The binder covers a mixed surface on its target, a DUF1993 domain-containing protein from unclassified Candidatus Gracilibacteria. Helices there expose aromatic and charged side chains, while the flanking loops offer hydrophobic residues and open backbone. The binder is a 71-residue helical miniprotein. All structures and binding outcomes here come from computation, not measurement.

Target sequence: MFYEYAINLPLNRLNAFYDLLEKIKKEQKQKNISDKELMEMKLIDDMFDFSTQIRFSIDKAVAPAELLTGKTSPKTTNKYETIDEYQAEIKEIIKFLEELKEEDFINKNAEYSSLYFEQGKKLVGKNIFYFFLPNMFFHMTTAYDIVRHFGFDVGKADFLGRATFDLFE

Starting binder: GYRELSEEEKAEVLRRILDFAKEKGTVNADELAAMVMKMGLSEKDARQAIIEAIHANVDKGLIPASIQRLV

This is the structural model for those sequences.
């Protein structure tokens, strides 16, 4: 189902990610860590820094909806220097996704090819989720793991988020 | 394995990536790889070189969104 995996799941994750970033920002202030120090944190030298992990998290979350609807989200290409800037964009992306309807998924055979693929190979339609959803989780988890590694008081419940727990009866 | 590129070759790969993004509105991974292969690289080496150029420069804010989407 395109709507479930292009809208509902990404919205759940982006809302949870927004709240996680809010807690990280509170911890940043308590620890007297500058925005530059936070944004440049890395788990390992050859992996993306914290800011880039957030950037890719947002981009991979919205990409299936963009491809399958043909609509362009309001996201920017900028690498931001603060959590506030990323949270502002996440709010705009959430609004973009919330305004989409099941009828908007007109590009049912949208194609995607990555630099990780062999020449001439592509994912089509629902199969693009196998690239974008794991990629979204990878970057969101890596962002979480970076700050966890550096002693921030965040846990798995923070990652899963109130957006998941609000689904309980 | 992958061919080890000189610093001059790495700079040329990045230049080609950025020029390609300026010339194209939508960037296709196969077309970008083919363009970099013109440096005398195999398909595998060209794709790896592009990935490495992205990884080395994305934290600096130098990689356009159309290119970032390819990884």
């Amino acid at each position: 189902m395109f709507y479930e995996y292009a809208i509902n799941l990404p919205l759940n994750r982006l809302n949870a990610f927004y709240d996680l970033l809010e807690k990280i920002k509170k911890e940043q202030k308590q620890k007297n860590i500058s925005d530059k120090e936070l944004m440049e944190m890395k788990l390992i030298d050859d992996m993306f820094d914290f800011s880039t992990q957030i950037r890719f998290s947002i981009d991979k979350a919205v990409a299936p909806a963009e491809l399958l609807t043909g609509k362009t989200s309001p996201k920017t290409t900028n690498k931001y220097e603060t959590i506030d800037e990323y949270q502002a964009e996440i709010k705009e992306i959430i609004k973009f996704l919330e305004e989409l309807k099941e009828e908007d998924f007109i590009n049912k055979n949208a194609e995607y090819s990555s630099l990780y693929f062999e020449q001439g190979k592509k994912l089509v339609g629902k199969n693009i989720f196998y690239f974008f959803l794991p990629n979204m989780f990878f970057h969101m988890t890596t962002a979480y793991d970076i700050v966890r590694h550096f002693g921030f008081d965040v846990g798995k419940a923070d990652f899963l988020g109130r957006a998941t727990f609000d689904l309980f009866e | 394995g992958y061919r080890e590129l000189s610093e001059e070759e790495k700079a040329e790969v990045l230049r080609r990536i950025l020029d390609f993004a300026k010339e194209k509105g939508t960037v296709n991974a196969d077309e970008l790889a083919a363009m970099v292969m013109k440096m005398g690289l195999s398909e595998k080496d060209a794709r790896q070189a592009i990935i490495e150029a992205i990884h080395a420069n994305v934290d600096k804010g130098l990689i356009p969104a159309s290119i970032q989407r390819l990884v």

Each round makes replacements in the binder and is compared with the parent sequence, the best design up to that point.

## Round 1: R47K

Binder R47, in helix 3, hydrogen bonds to the backbone of target S114, L115 and F117 and to Q119. With lysine there, the design ranks lower. Lysine packs on L115 and keeps the F117 and Q119 bonds, but loses those to S114 and L115, probably because its amine cannot span the loop as arginine's broad tip does.

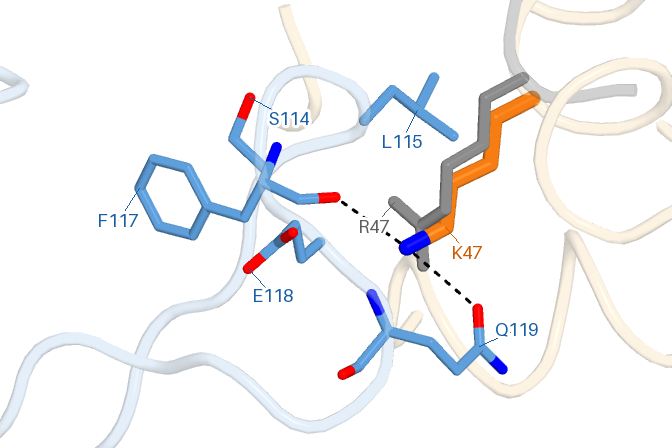
R47K beside target S114, L115, F117 and Q119, with the old side chain gray, the new one orange and target residues blue. Dashes in these pictures mark polar contacts in a single prediction; the description keeps to bonds found in a majority of the models.

## Round 2: E43Y/H55L

In binder helix 3, E43 packs on target Q119 and bonds to its backbone, while H55 rests on target F48. The calculation disfavors the pair. Tyrosine adds a bond to the target F117 backbone and leucine still meets F48, but binder D30 and R47 lose hydrogen bonds to the loop. That disturbance may be the cost, though neither replacement is isolated.

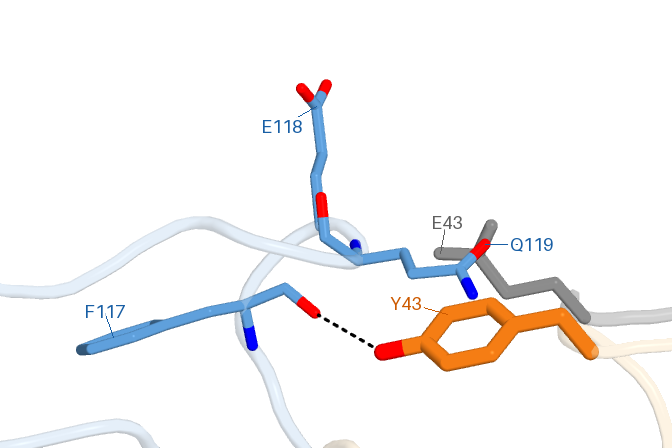
E43Y beside target F117, E118 and Q119.

## Round 3: L70F

Binder L70, in helix 4, packs on target L115 and bonds through its backbone to S114 and L115. Phenylalanine gives a poorer predicted binder. These contacts survive, but binder R69 loses its salt bridge to target E66, suggesting that the ring unsettles neighboring residues without adding useful packing.

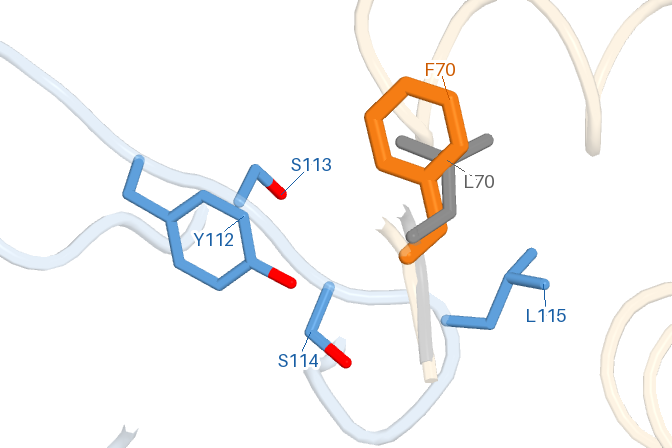
L70F beside target Y112 through L115.

## Round 4: D30H

Binder D30, in helix 2, packs on target Q119 and hydrogen bonds with Q119 and the G120 backbone. The histidine variant underperforms in silico. It reaches further, to target S113, F117 and K121, yet binder R47 loses its hold on S114 and Q119. The new contacts seem to come at the expense of better ones.

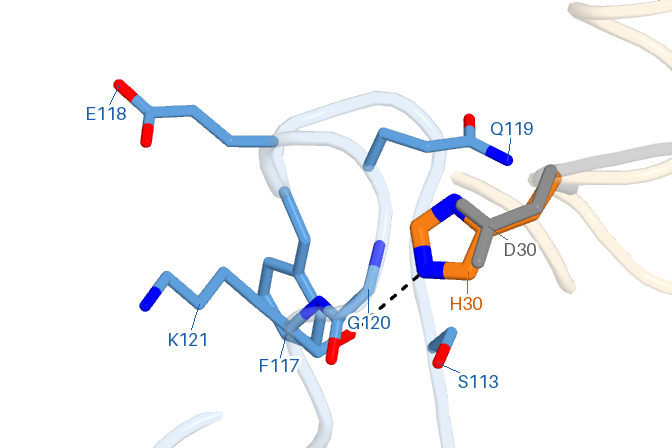
D30H beside target S113 and F117 through K121.

## Round 5: D30L

Leucine now replaces the same aspartate beside target Q119 and G120. This design ranks far lower, and no reliable complex emerges. A nonpolar side chain cannot hydrogen bond, which plausibly matters against this polar turn.

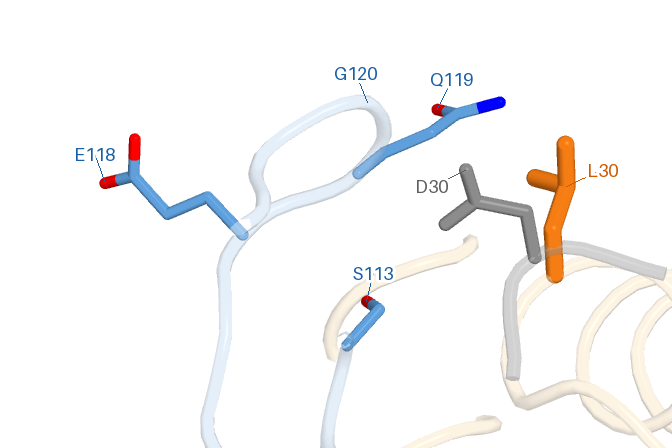
D30L beside target S113, E118, Q119 and G120.

## Round 6: V71I

The binder's C-terminal V71 packs on target F56, L115 and Y116, with its backbone bonded to N135. Isoleucine is favored by the calculation and enters the parent sequence. It retains those contacts and adds a backbone bond to target K60, while binder D59 gains packing on target F48. The extra carbon probably fills the hydrophobic patch more snugly.

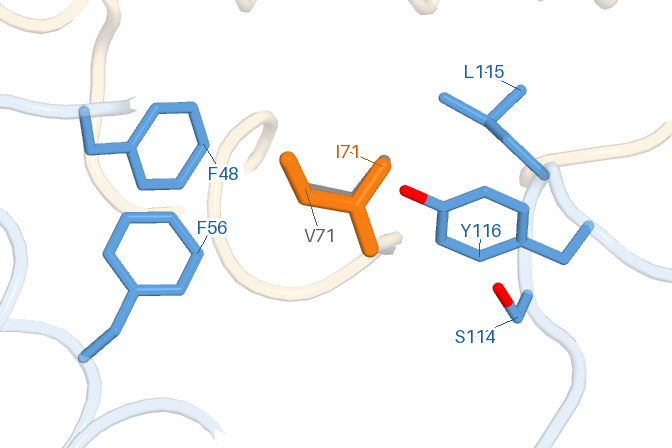
V71I among target F48, F56, L115 and Y116.

## Round 7: D59Y

Binder D59, in helix 3, forms a salt bridge with target K42, hydrogen bonds to T52 and the D49 backbone, and packs on F48 and D49. Tyrosine is computed to be strongly unfavorable. Only the binder backbone's bond to target K79 remains at this position, so the site appears to need a compact, charged acceptor.

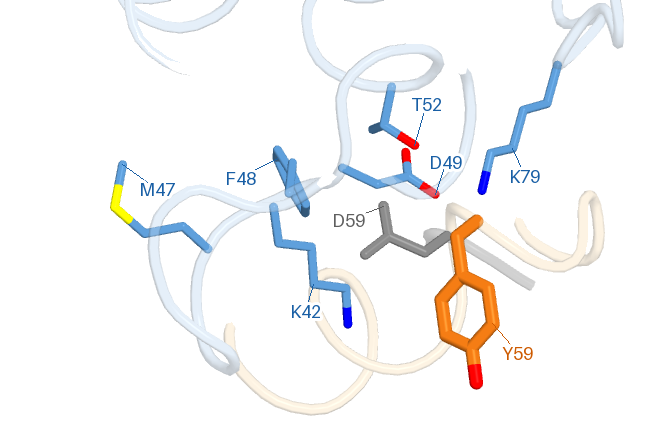
D59Y beside target K42, F48, D49, T52 and K79.

## Round 8: E43K/D59Y

Lysine replaces binder E43, which touches target Q119, and tyrosine again replaces the aspartate paired with target K42. The result is a much poorer predicted binder, with no dependable placement on the target. Since D59Y alone carries a large penalty, little can be concluded about E43K.

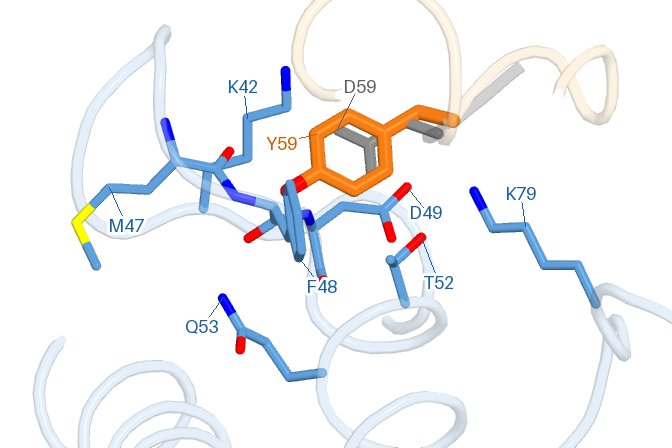
D59Y laid onto the earlier design's pose, beside target K42, D49, T52 and K79.

## Round 9: R47K/A65R

Binder R47 bonds to the target loop from S114 to Q119, while A65, in helix 4, only grazes target N78. Together the replacements outperform the parent sequence in silico, and both are carried forward. Lysine behaves as in round 1. R65 forms salt bridges with target D59 and E89, bonds to the T77 backbone and packs on R55, K75 and N78. This new polar anchor likely drives the gain despite the nearby positive charge of R55, since R47K alone ranked lower.

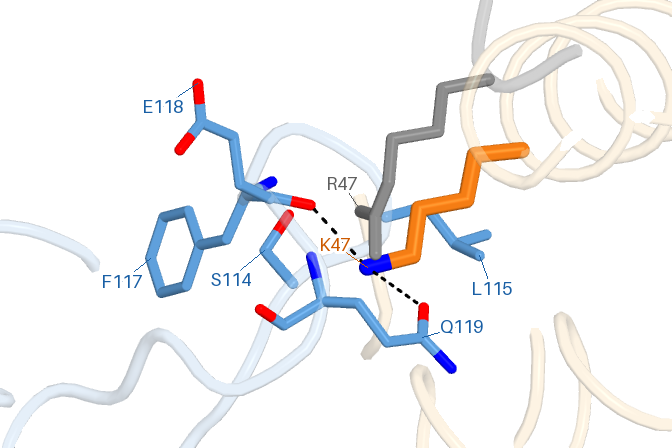
R47K beside target S114, L115, F117 and Q119.

## Round 10: Q68W/I71F

In binder helix 4, Q68 hydrogen bonds to target R55 and K60 and packs on R55 and F56; terminal I71 sits against target F48, F56, L115 and Y116. The double replacement ranks far lower and yields no trustworthy pose. The larger rings may overcrowd the area around F56, but either could be responsible.

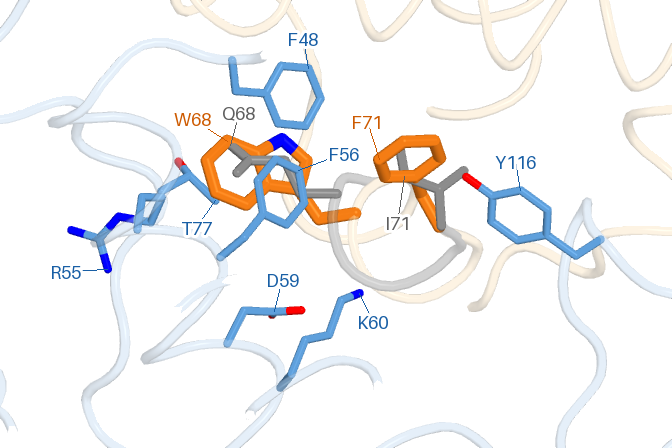
Q68W and I71F near target F48, R55, F56, K60 and Y116.

## Round 11: E43Q/V58W

Binder E43 contacts target Q119, and V58, further along helix 3, packs on target F48, T52 and F56. The calculation strongly disfavors this combination. Glutamine preserves the Q119 contacts, and tryptophan keeps the packing and adds a bond to T52. However, binder D59 loses its packing on target F48 and D49 and its bond to the D49 backbone. The bulky ring may displace its neighbor, although the lost charge at 43 could also matter.

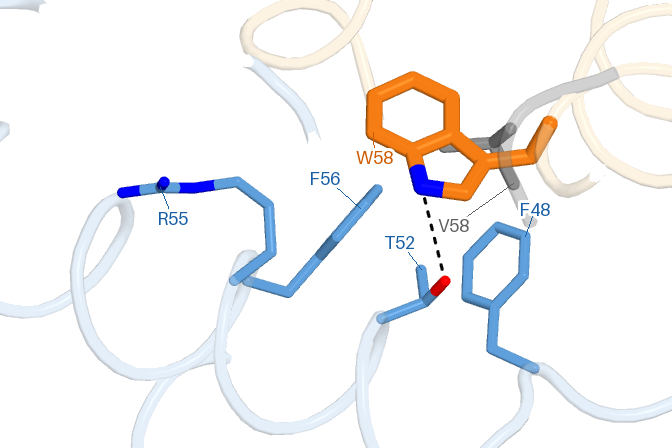
V58W against target F48, T52, R55 and F56.

## Round 12: I63N

Binder I63, in the loop before helix 4, only brushes target N78. Asparagine makes a far poorer predicted binder, for which no convincing complex is found. So light a contact does not explain this; isoleucine may instead support the binder's own fold.

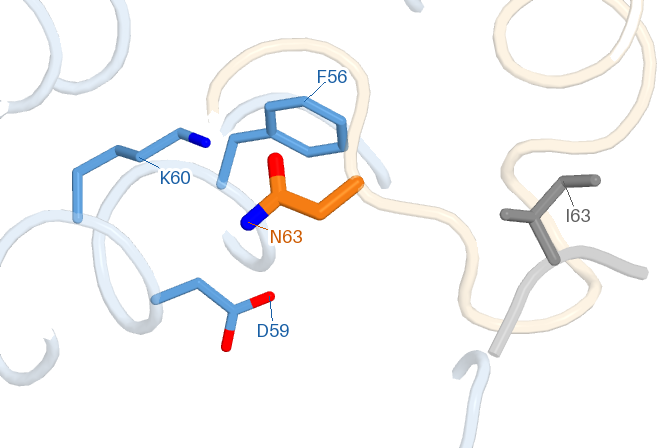
I63N laid onto the earlier design's pose, near target F56, D59 and K60.

## Round 13: R65A

Binder R65, which bridges to target D59 and E89, reverts to alanine. The design underperforms by a wide margin in silico. Alanine merely packs on target T77, and the bond from binder G61 to target N78 also disappears. This single reversal supports arginine as the source of the gain in round 9.

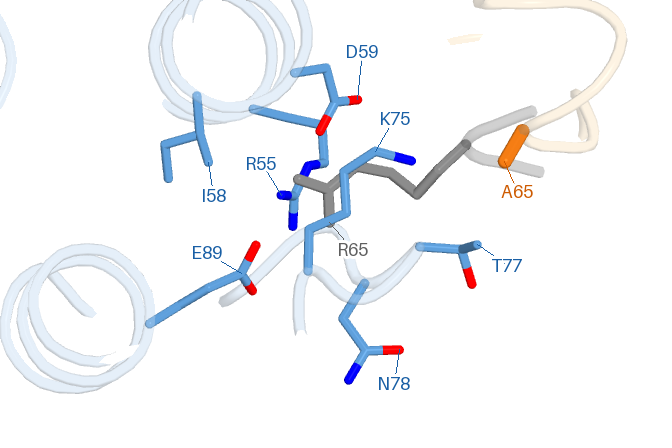
R65A among target R55, D59, K75, T77, N78 and E89.

## Round 14: P64T/R69Y

Binder loop residue P64 lies at the edge of target N78. R69, in helix 4, pairs with target E66, packs on A63 and F132, and bonds through its backbone to Y112. The pair is computed to be highly unfavorable, and its position on the target is uncertain. Losing the salt bridge or the proline's rigidity could each account for this.

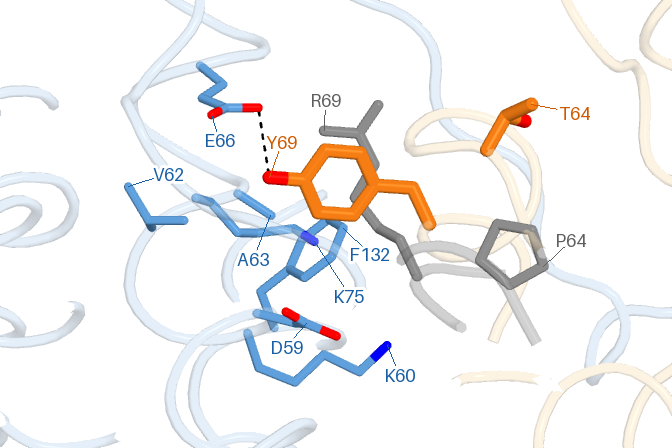
P64T and R69Y near target D59, A63, E66 and F132.

## Round 15: E9Q

Binder E9, in helix 1, has no lasting contact with the target. The glutamine variant ranks higher and becomes the parent sequence. Glutamine makes no steady contact either, so the interface offers no explanation; an indirect effect of removing a negative charge is possible.

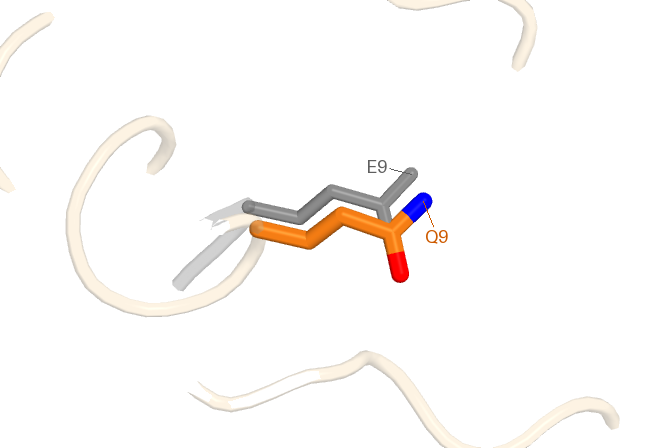
E9Q, with no target residue close enough to draw.

## Round 16: L70F

Phenylalanine is tried in the updated parent sequence at binder L70, which still meets target S114 and L115. It is disfavored again. The local contacts hold and binder R65 gains packing on target N78, but binder Q68 loses its bond to target R55. As in round 3, the ring seems to disturb a polar contact elsewhere on helix 4.

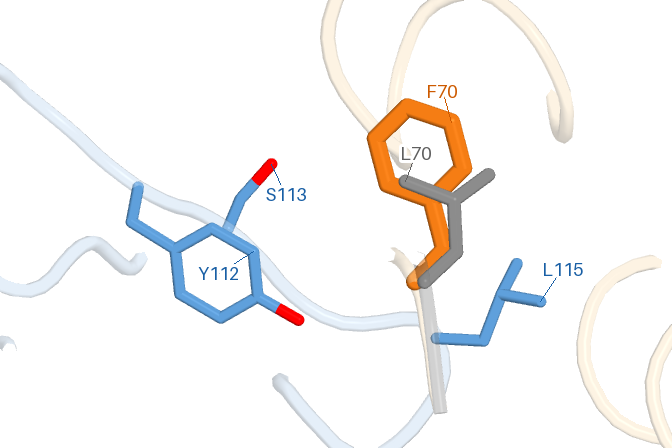
L70F beside target Y112, S113 and L115.

## Round 17: D30R

Arginine replaces binder D30, the partner of target Q119 and G120. This is a poorer predicted binder. R30 finds no stable partner, and binder K47 loses its bond to target Q119, although binder E43 gains one. With histidine and leucine also ranking lower, the turn appears to prefer a short acidic side chain.

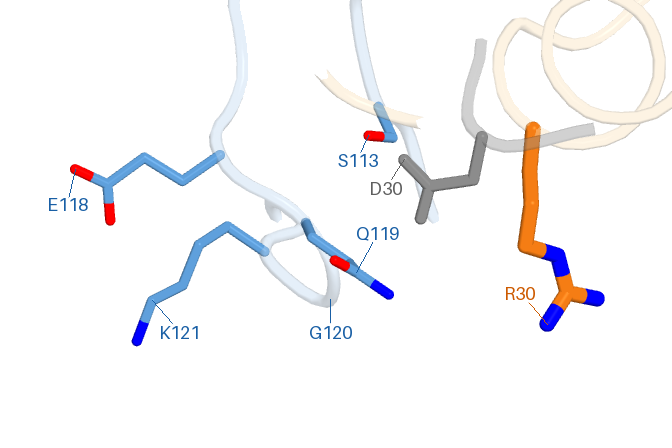
D30R beside target S113 and E118 through K121.

## Round 18: A33R/R69K

Binder A33, in helix 2, hardly reaches target Q119, whereas R69 now bridges to target D59 and E66 and packs on A63 and F132. The variant ranks much lower. R33 bonds to target F117 and Q119, while binder K47 gives up those partners and shifts to Y116. K69 keeps only its backbone bond to target Y112. Competition at the loop and the lost salt bridges may both contribute.

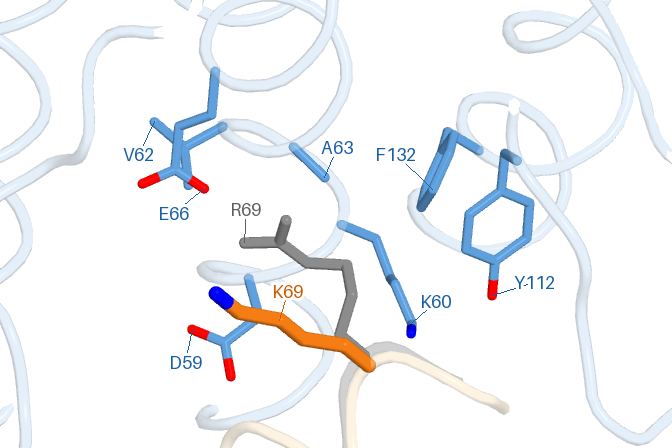
R69K near target D59, A63, E66, Y112 and F132.

## Round 19: K60M

Binder K60, at the end of helix 3, makes only glancing contact with target K79. Methionine is heavily disfavored by the calculation. It has no persistent target contact, and bonds vanish from binder D30 and K47 to target Q119 and from binder V58 to target R55. These scattered losses hint at a shifted binder, but the cause is unclear.

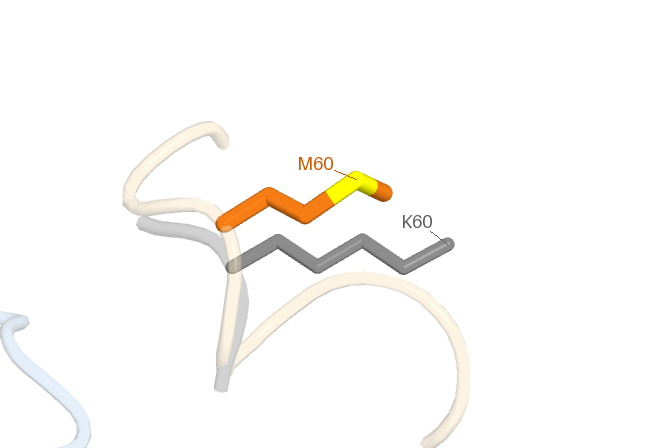
K60M with the old binder laid onto the new pose, and no target residue close enough to draw.

## What the predictions favor

The best design is that of round 15, carrying E9Q/R47K/A65R/V71I. It ranks far higher than the start, and its modelled interface is confident.

Final binder: GYRELSEEQKAEVLRRILDFAKEKGTVNADELAAMVMKMGLSEKDAKQAIIEAIHANVDKGLIPRSIQRLI

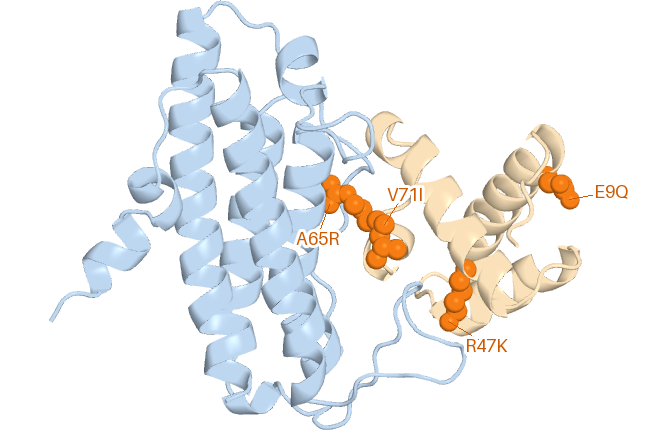
The final complex, with the target pale blue, the binder pale orange and side chains that differ from the start as orange spheres.

The predictions favor aliphatic side chains against the hydrophobic patch of target F48, F56, L115 and Y116: binder I50, I51, V58, L70 and especially I71. Every variant placing an aromatic ring at 58, 70 or 71 ranks lower, though only L70F is tested alone.

Around that patch, the calculation prefers matched charges. Binder R65 reaches target E89 and has the clearest support, R69 pairs with target D59 and E66, and binder D59 holds target K42 and T52. The target loop from S114 to G120 suits hydrogen-bonding partners: aspartate at binder 30, glutamate at 43 and a basic residue at 47, where arginine outranks lysine in the only direct comparison.

The changes to avoid are added bulk that unsettles neighboring hydrogen bonds, loss of these charged anchors, and casual replacement of binder K60 or I63, which matter greatly in the predictions despite scant contact with the target.